# Changing a minibinder against the circadian clock protein KaiB

Target, KaiB from Actinomycetes: MTDYAFRLFVAGQSERSSAAESNLRALAETRLPGGYEMEVVDVVDRPGLAEEQRILATPTVVRLRPLPQLRVVGDLSDPPRVANALDLPGESQEFREEKEAGGA

Starting binder: SIEEIIKDAIKIYKKADKEAEEADDFSDKLKVYKKALKEIKEKFPGIKNRRELRRFWYLIQYIVNNLLN

Predicted structure:
């Protein structure tokens, strides 16, 4: 029902997997206050889905909606780069206000 | 042995993962992993098809990220 949907492919419950999930969730909360859907898929549990979506490396995030699908490989630790690659809307007004307050 | 096969595949994956991290764009990262996957396929002819190759490849990623940390 939301306008944005993501699928994060990981291999197991590693620190790398947890970091990617945390980074994606933080970014989505900042950029998509109106809501989003996120599913975490373990490629060992669901290799058919990972193969169908042509996943070569983990972590990888796929923006399923809106079309077209976009994707980023890695632990998602660079929020501006990830947001640009996934074509997410600009920073929320709350986030921008924090930057102005800190910029004295 | 299966142990030696897994050790070799881990080395191939780790090298690819490091090279991909250094690449700037998505296309270059994919090329690095595709090359590694081709090397695995050539080195281990007992892998019969693309599905088995991908399952083995994902298992190697699981091992590196969860068991070798």
């Amino acid at each position: 029902m939301t306008d944005y949907a993501f699928r994060l492919f990981v291999a197991g419950q590693s620190e790398r997997s947890s970091a990617a999930e945390s980074n994606l969730r933080a970014l989505a909360e900042t950029r998509l206050p109106g809501g989003y859907e996120m599913e975490v898929v373990d490629v060992v549990d669901r290799p058919g889905l990972a193969e169908e979506q042509r996943i070569l490396a983990t972590p990888t995030v796929v923006r399923l909606r809106p079309l077209p699908q976009l994707r980023v490989v890695g632990d998602l630790s660079d929020p501006p780069r990830v947001a640009n690659a996934l074509d997410l809307p600009g920073e929320s007004q709350e986030f921008r206000e924090e930057k102005e307050a800190g910029g004295a | 042995s299966i142990e030696e096969i897994i050790k070799d595949a881990i080395k191939i994956y780790k090298k690819a993962d490091k090279e991909a991290e250094e690449a700037d764009d998505f296309s270059d990262k994919l090329k690095v992993y595709k090359k590694a996957l081709k090397e695995i396929k050539e080195k281990f002819p007992g892998i019969k098809n693309r599905r088995e190759l991908r399952r083995f490849w994902y298992l190697i990623q699981y091992i590196v990220n969860n068991l070798l940390n």

Every verdict on binding here, like every structure, comes from a prediction rather than a measurement.

## D to S at position 25

What happens when this binder loop gives up a negative charge? The variant scores below the starting design, which remains the current lead. D25 only grazes the target's R81, and serine has no lasting contact, so a weak charge attraction may be lost.

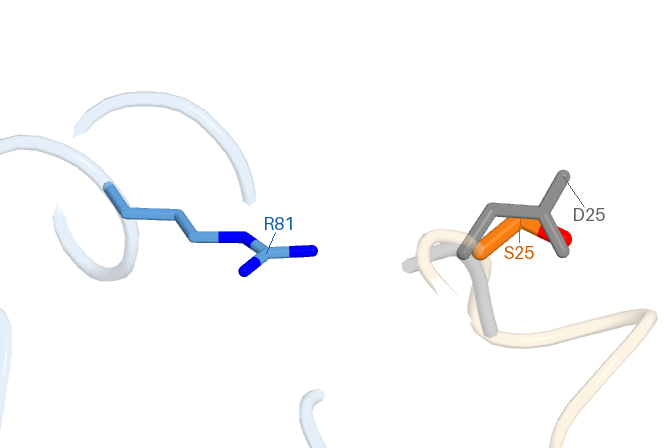
D to S at position 25 near R81, with the old side chain gray, the new one orange and target residues blue. Here and below, any dashes link polar atoms that lie close in one sampled model; only those that persist from model to model count as bonds in the text.

## Y to V at position 33

Can valine replace an aromatic ring in the binder's second helix? The change is predicted to be very damaging. Y33 rests against the target's L56 and A57, whereas the variant cannot be placed reliably on KaiB. Valine is probably too short to fill that space.

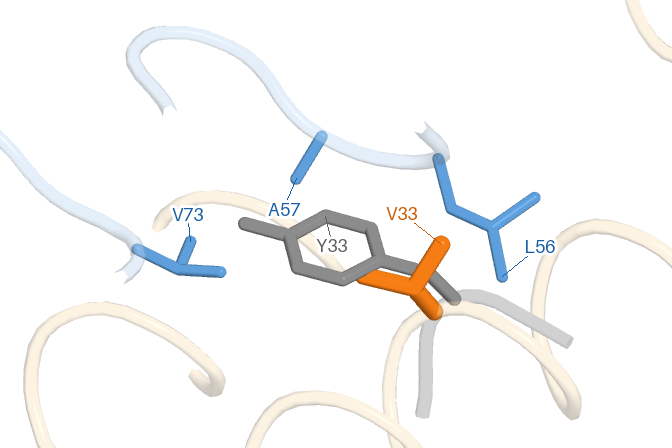
Y to V at position 33, with target L56, A57 and V73.

## D to E at position 17, D to A at 24, N to E at 65 and N to S at 66

How do these four changes fare together? They bring a large predicted loss. Both new glutamates form salt bridges with target R16, but binder Y13 loses its hydrogen bond to it. Position 24 drops its backbone bond to target R81, and S66, shorter than asparagine, loses target S14. No single change can be blamed.

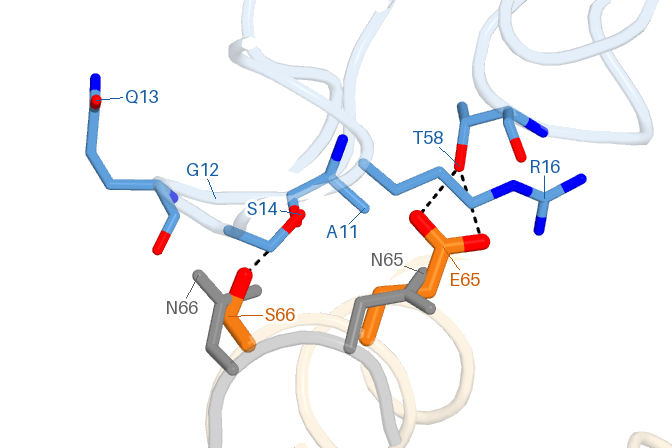
N to S at position 66 and N to E at 65, with target A11 through S14 and R16.

## Q to N at position 61

Does shortening an amide in the third helix matter? This variant scores far below the current lead. Q61 hydrogen-bonds to the backbone of target L56 and T58, and to the T58 side chain. Asparagine keeps the side-chain bond and touches target A11, while binder Y13 loses target R16. The shorter amide may be left partly buried without enough partners.

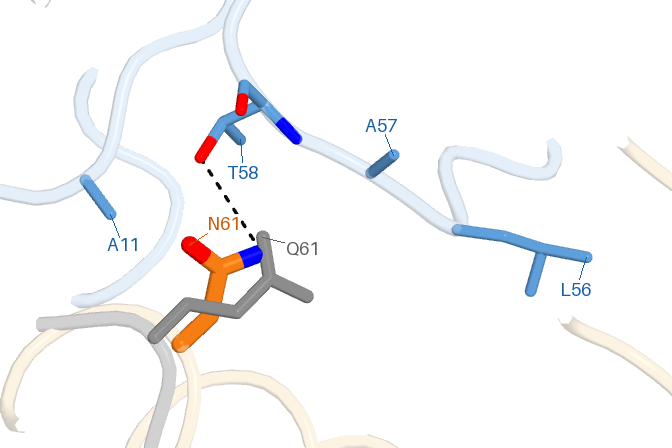
Q to N at position 61, with target A11, L56 and T58.

## R to M at position 54

What if methionine replaces an arginine in the third helix? The variant is predicted to bind better and becomes the current lead. Both residues lie against target E51, but methionine gives up a hydrogen bond to the backbone of target I55. Packing without the cost of burying a charge may outweigh that bond.

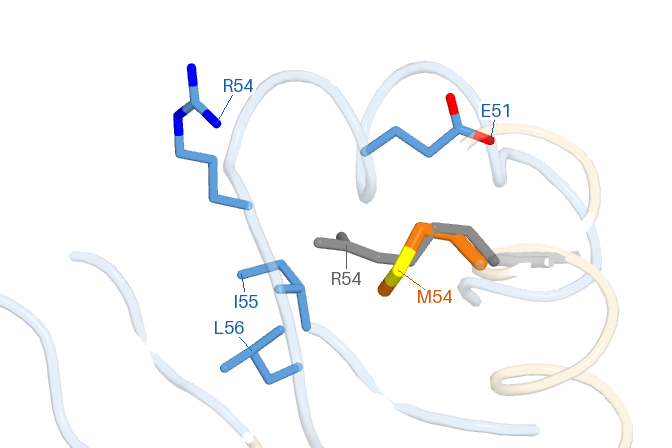
R to M at binder position 54, with target E51, I55 and L56.

## S to D at position 27

Does an acid early in the second helix make a difference? It is predicted to be tolerated, with no gain, and is not carried forward. Neither residue makes lasting contact with KaiB, which probably explains the tie.

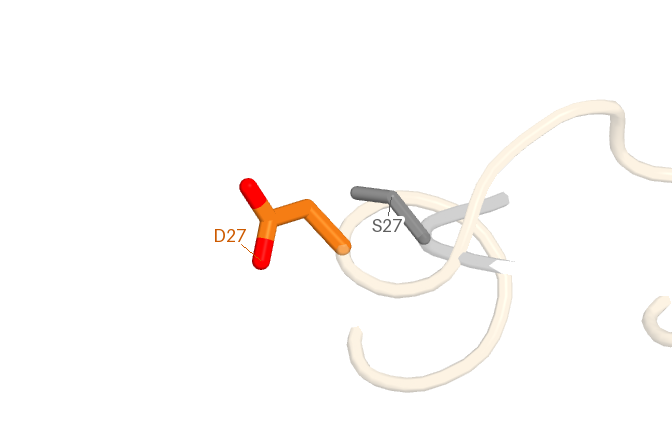
S to D at position 27, with no target residue near enough to show.

## Q to I at position 61

Can a hydrophobic side chain stand in for this glutamine? The change is predicted to be advantageous, and I61 joins M54 in the current lead. The hydrogen bonds to target L56 and T58 give way to packing against target A11. Asparagine also touches A11 yet fares badly, so the benefit plausibly comes from filling the site with a side chain that needs no polar partners.

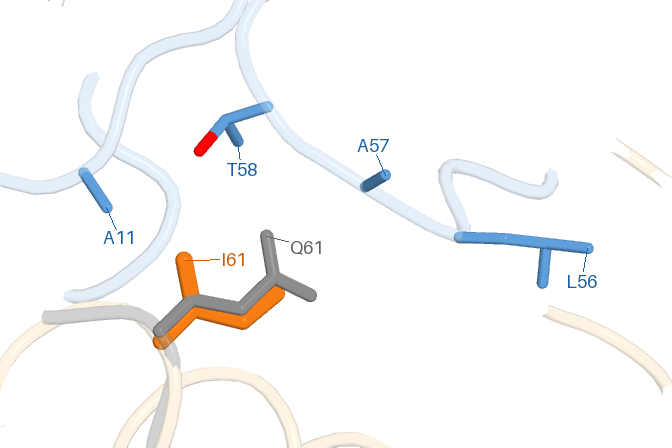
Q to I at position 61, with target A11, L56 and T58.

## Y to L at position 58

Is leucine enough in the middle of the third helix? The predicted loss is large. Leucine still meets target V43 and P47, but loses tyrosine's packing on A50 and its hydrogen bonds to the target backbone at A50, E51 and I55. Binder I61 also leaves target A11. The site appears to need both the ring's reach and its hydroxyl.

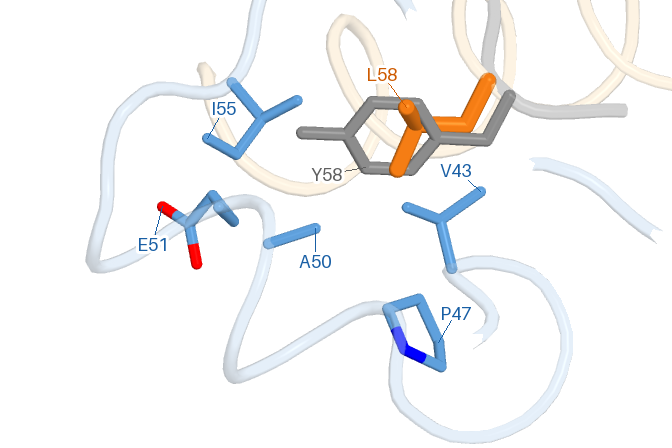
Y to L at position 58, with target V43, P47, A50, E51 and I55.

## Y to F at position 33

Does this tyrosine need its hydroxyl? The variant scores about level with the current lead, so Y33 stays. Tyrosine here touches target A57, and phenylalanine touches both L56 and A57. Set beside the valine result, this suggests that the ring is what counts.

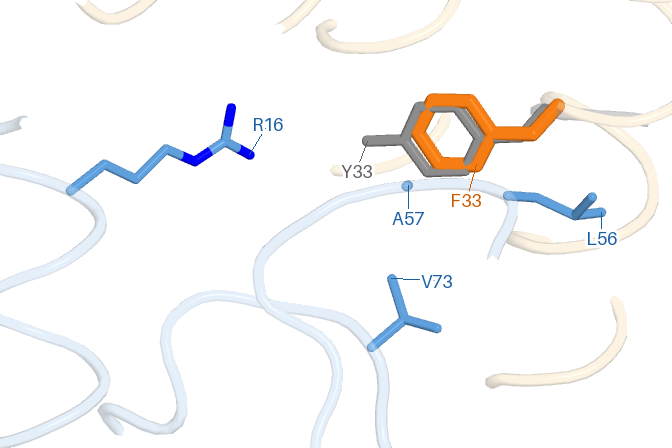
Y to F at position 33, with target R16, L56, A57 and V73.

## D to E at position 17, D to S at 25, F to S at 26 and N to D at 65

What comes of changing all three helices and a loop at once? The result is a predicted gain, and all four changes enter the current lead. Binder position 26 trades packing on target V72 and A85 for contact with V73, including a hydrogen bond to its backbone. Binder K29 now reaches V73 too. D65 adds a salt bridge to target R16, while E17 preserves the existing one.

These additions seem to outweigh the contacts that binder Y13 loses with R16, and I61 and Y62 with target A11. S25, unfavorable alone earlier, has no lasting contact and may be a passenger, but no change's share is isolated.

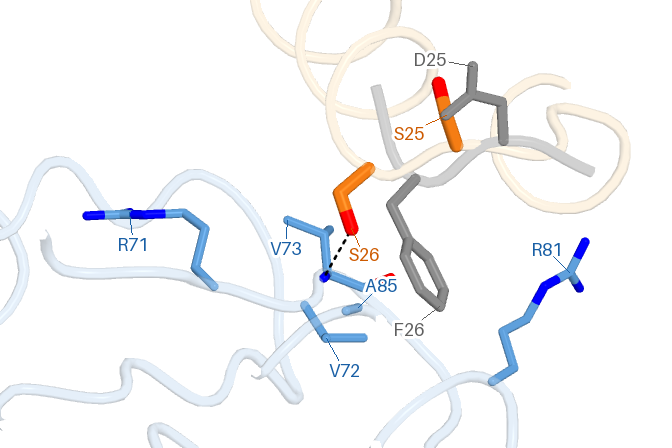
F to S at position 26 and D to S at 25, with target V72, V73, R81 and A85.

## S to R at position 26, Y to H at 33, R to T at 51 and R to M at 55

How does the binder respond when its charges are rearranged? It is predicted to bind far worse. H33 and M55 keep their predecessors' contacts, and T51 hydrogen-bonds to target E51. However, binder positions 26, 29 and 30 all lose target V73, and K34 loses target L56. A loosened second helix is a plausible cause.

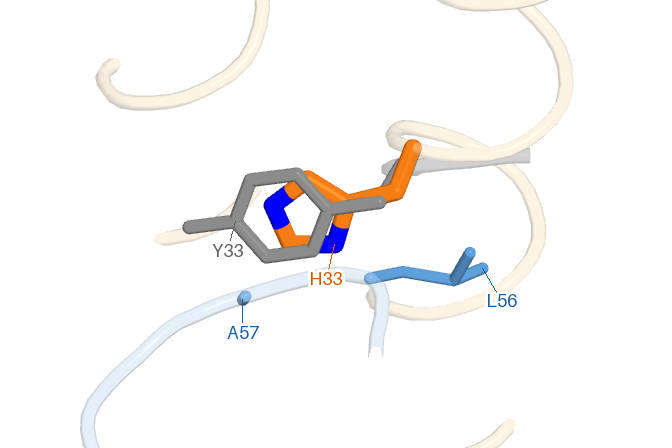
Y to H at position 33, with target L56 and A57.

## L to F at position 30, Y to R at 33, L to P at 37 and M to A at 54

Can the binder's hydrophobic face take these replacements? Together they score far below the current lead. R33 still reaches target L56 and A57, but F30 loses target V73 and P37 only brushes L56. Binder S26 also lets go of V73, and E17 of target R16. Proline may distort the helix, and arginine may suit this nonpolar patch poorly, though neither is tested alone.

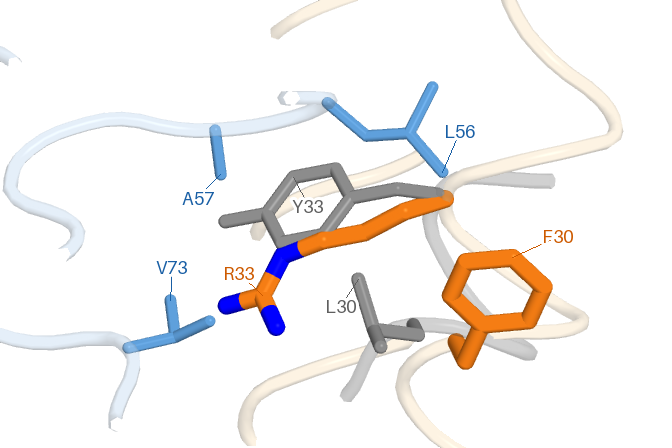
Y to R at position 33 and L to F at 30, with target L56, A57 and V73.

## L to W at position 37, M to Y at 54, Y to M at 62 and D to Q at 65

What if aromatic rings move and an acid goes? Predicted binding is worse. W37, Y54 and M62 retain the earlier packing, and Y54 adds target L56. Q65 exchanges the salt bridge with target R16 for hydrogen bonds to target T58. The missing charge pair may matter, but the accompanying changes leave that uncertain.

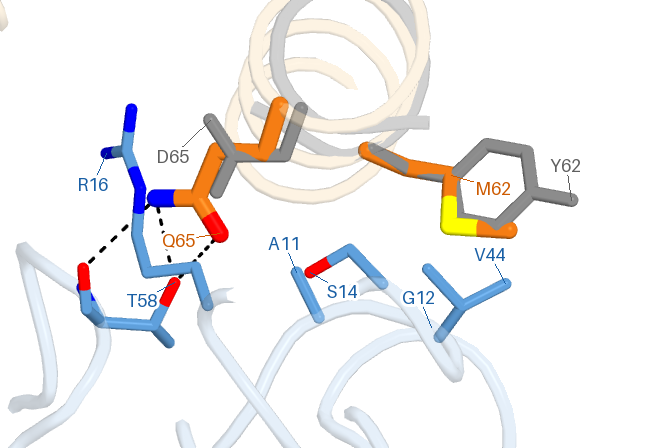
D to Q at position 65 and Y to M at 62, with target G12, R16, V44 and T58.

## Y to L at position 58, revisited

Does leucine fare differently in the updated current lead? Again it is predicted to be damaging, though less severely. It keeps target V43 and P47 but loses the same packing on A50 and the same backbone hydrogen bonds. A new contact between binder M54 and target L56 may soften the loss.

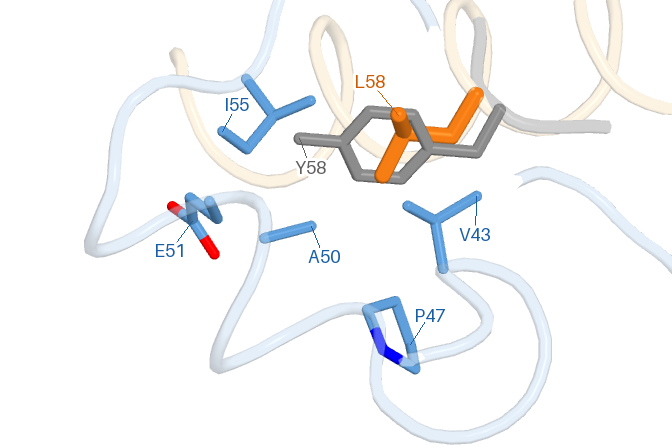
Y to L at position 58, with target V43, P47, A50, E51 and I55.

## R to K at position 51

Does it matter which basic residue sits here in the third helix? The two score about the same, and R51 stays. Each only skims target E51, so keeping the charge probably leaves little to distinguish them.

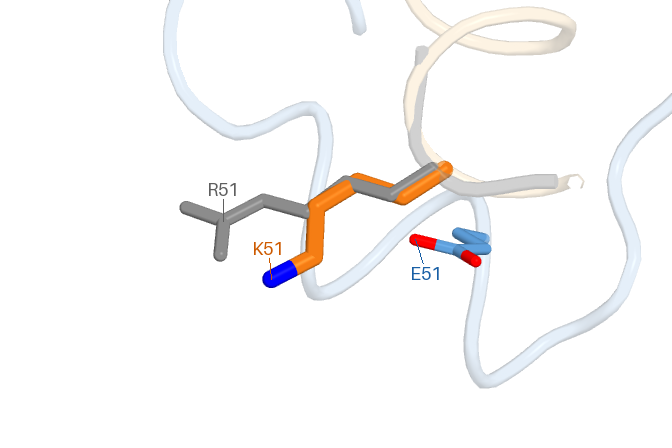
R to K at binder position 51, with target E51.

## S to I at position 26, R to H at 51, R to W at 55 and Y to N at 58

What follows when bulk is added at positions 26 and 55 but removed at 58? The set brings a large predicted loss. H51 hydrogen-bonds to target E51, but W55 loses target P47, and N58 retains only target V43. I26 shifts to target V72, while binder K29 and L30 lose their contacts. Both helices appear to suffer, and the changes cannot be judged separately.

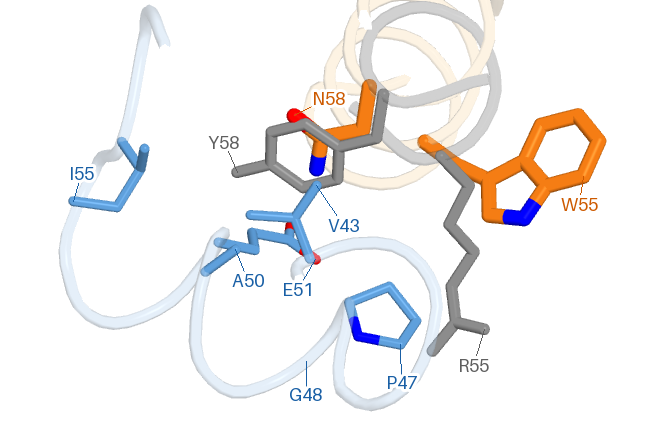
Y to N at position 58 and R to W at 55, with target V43, P47, A50, E51 and I55.

## The final design and what KaiB wants

The best design overall carries E17, S25, S26, M54, I61 and D65. It scores far above the start, and its interface is modelled with confidence.

Final binder: SIEEIIKDAIKIYKKAEKEAEEADSSSDKLKVYKKALKEIKEKFPGIKNRRELMRFWYLIIYIVDNLLN

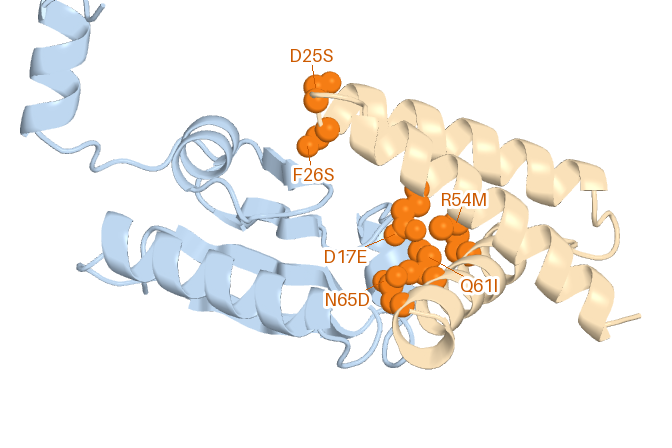
The final complex, with KaiB pale blue, the binder pale orange and side chains that differ from the start as orange spheres.

The predictions favor two aromatic anchors on the binder. Position 33 takes tyrosine or phenylalanine against target L56 and A57. Position 58 prefers tyrosine, which covers target V43, P47 and A50 while bonding to nearby backbone. Single changes also favor nonpolar side chains in the third helix: methionine at 54 and isoleucine at 61.

With less certainty, because the evidence comes from combined changes, the predictions favor acids at 17 and 65 around target R16, serine at 26 beside target V73, leucines at 30 and 37 on target L56, and asparagine at 66 along the target's A11 to S14 loop.

They disfavor shrinking either anchor or placing a short amide at 61, as well as combinations that pull the second helix off target V73. Extra hydrogen bonds alone are a poor guide, since the changes to M54 and I61 each surrender such bonding and still improve predicted binding.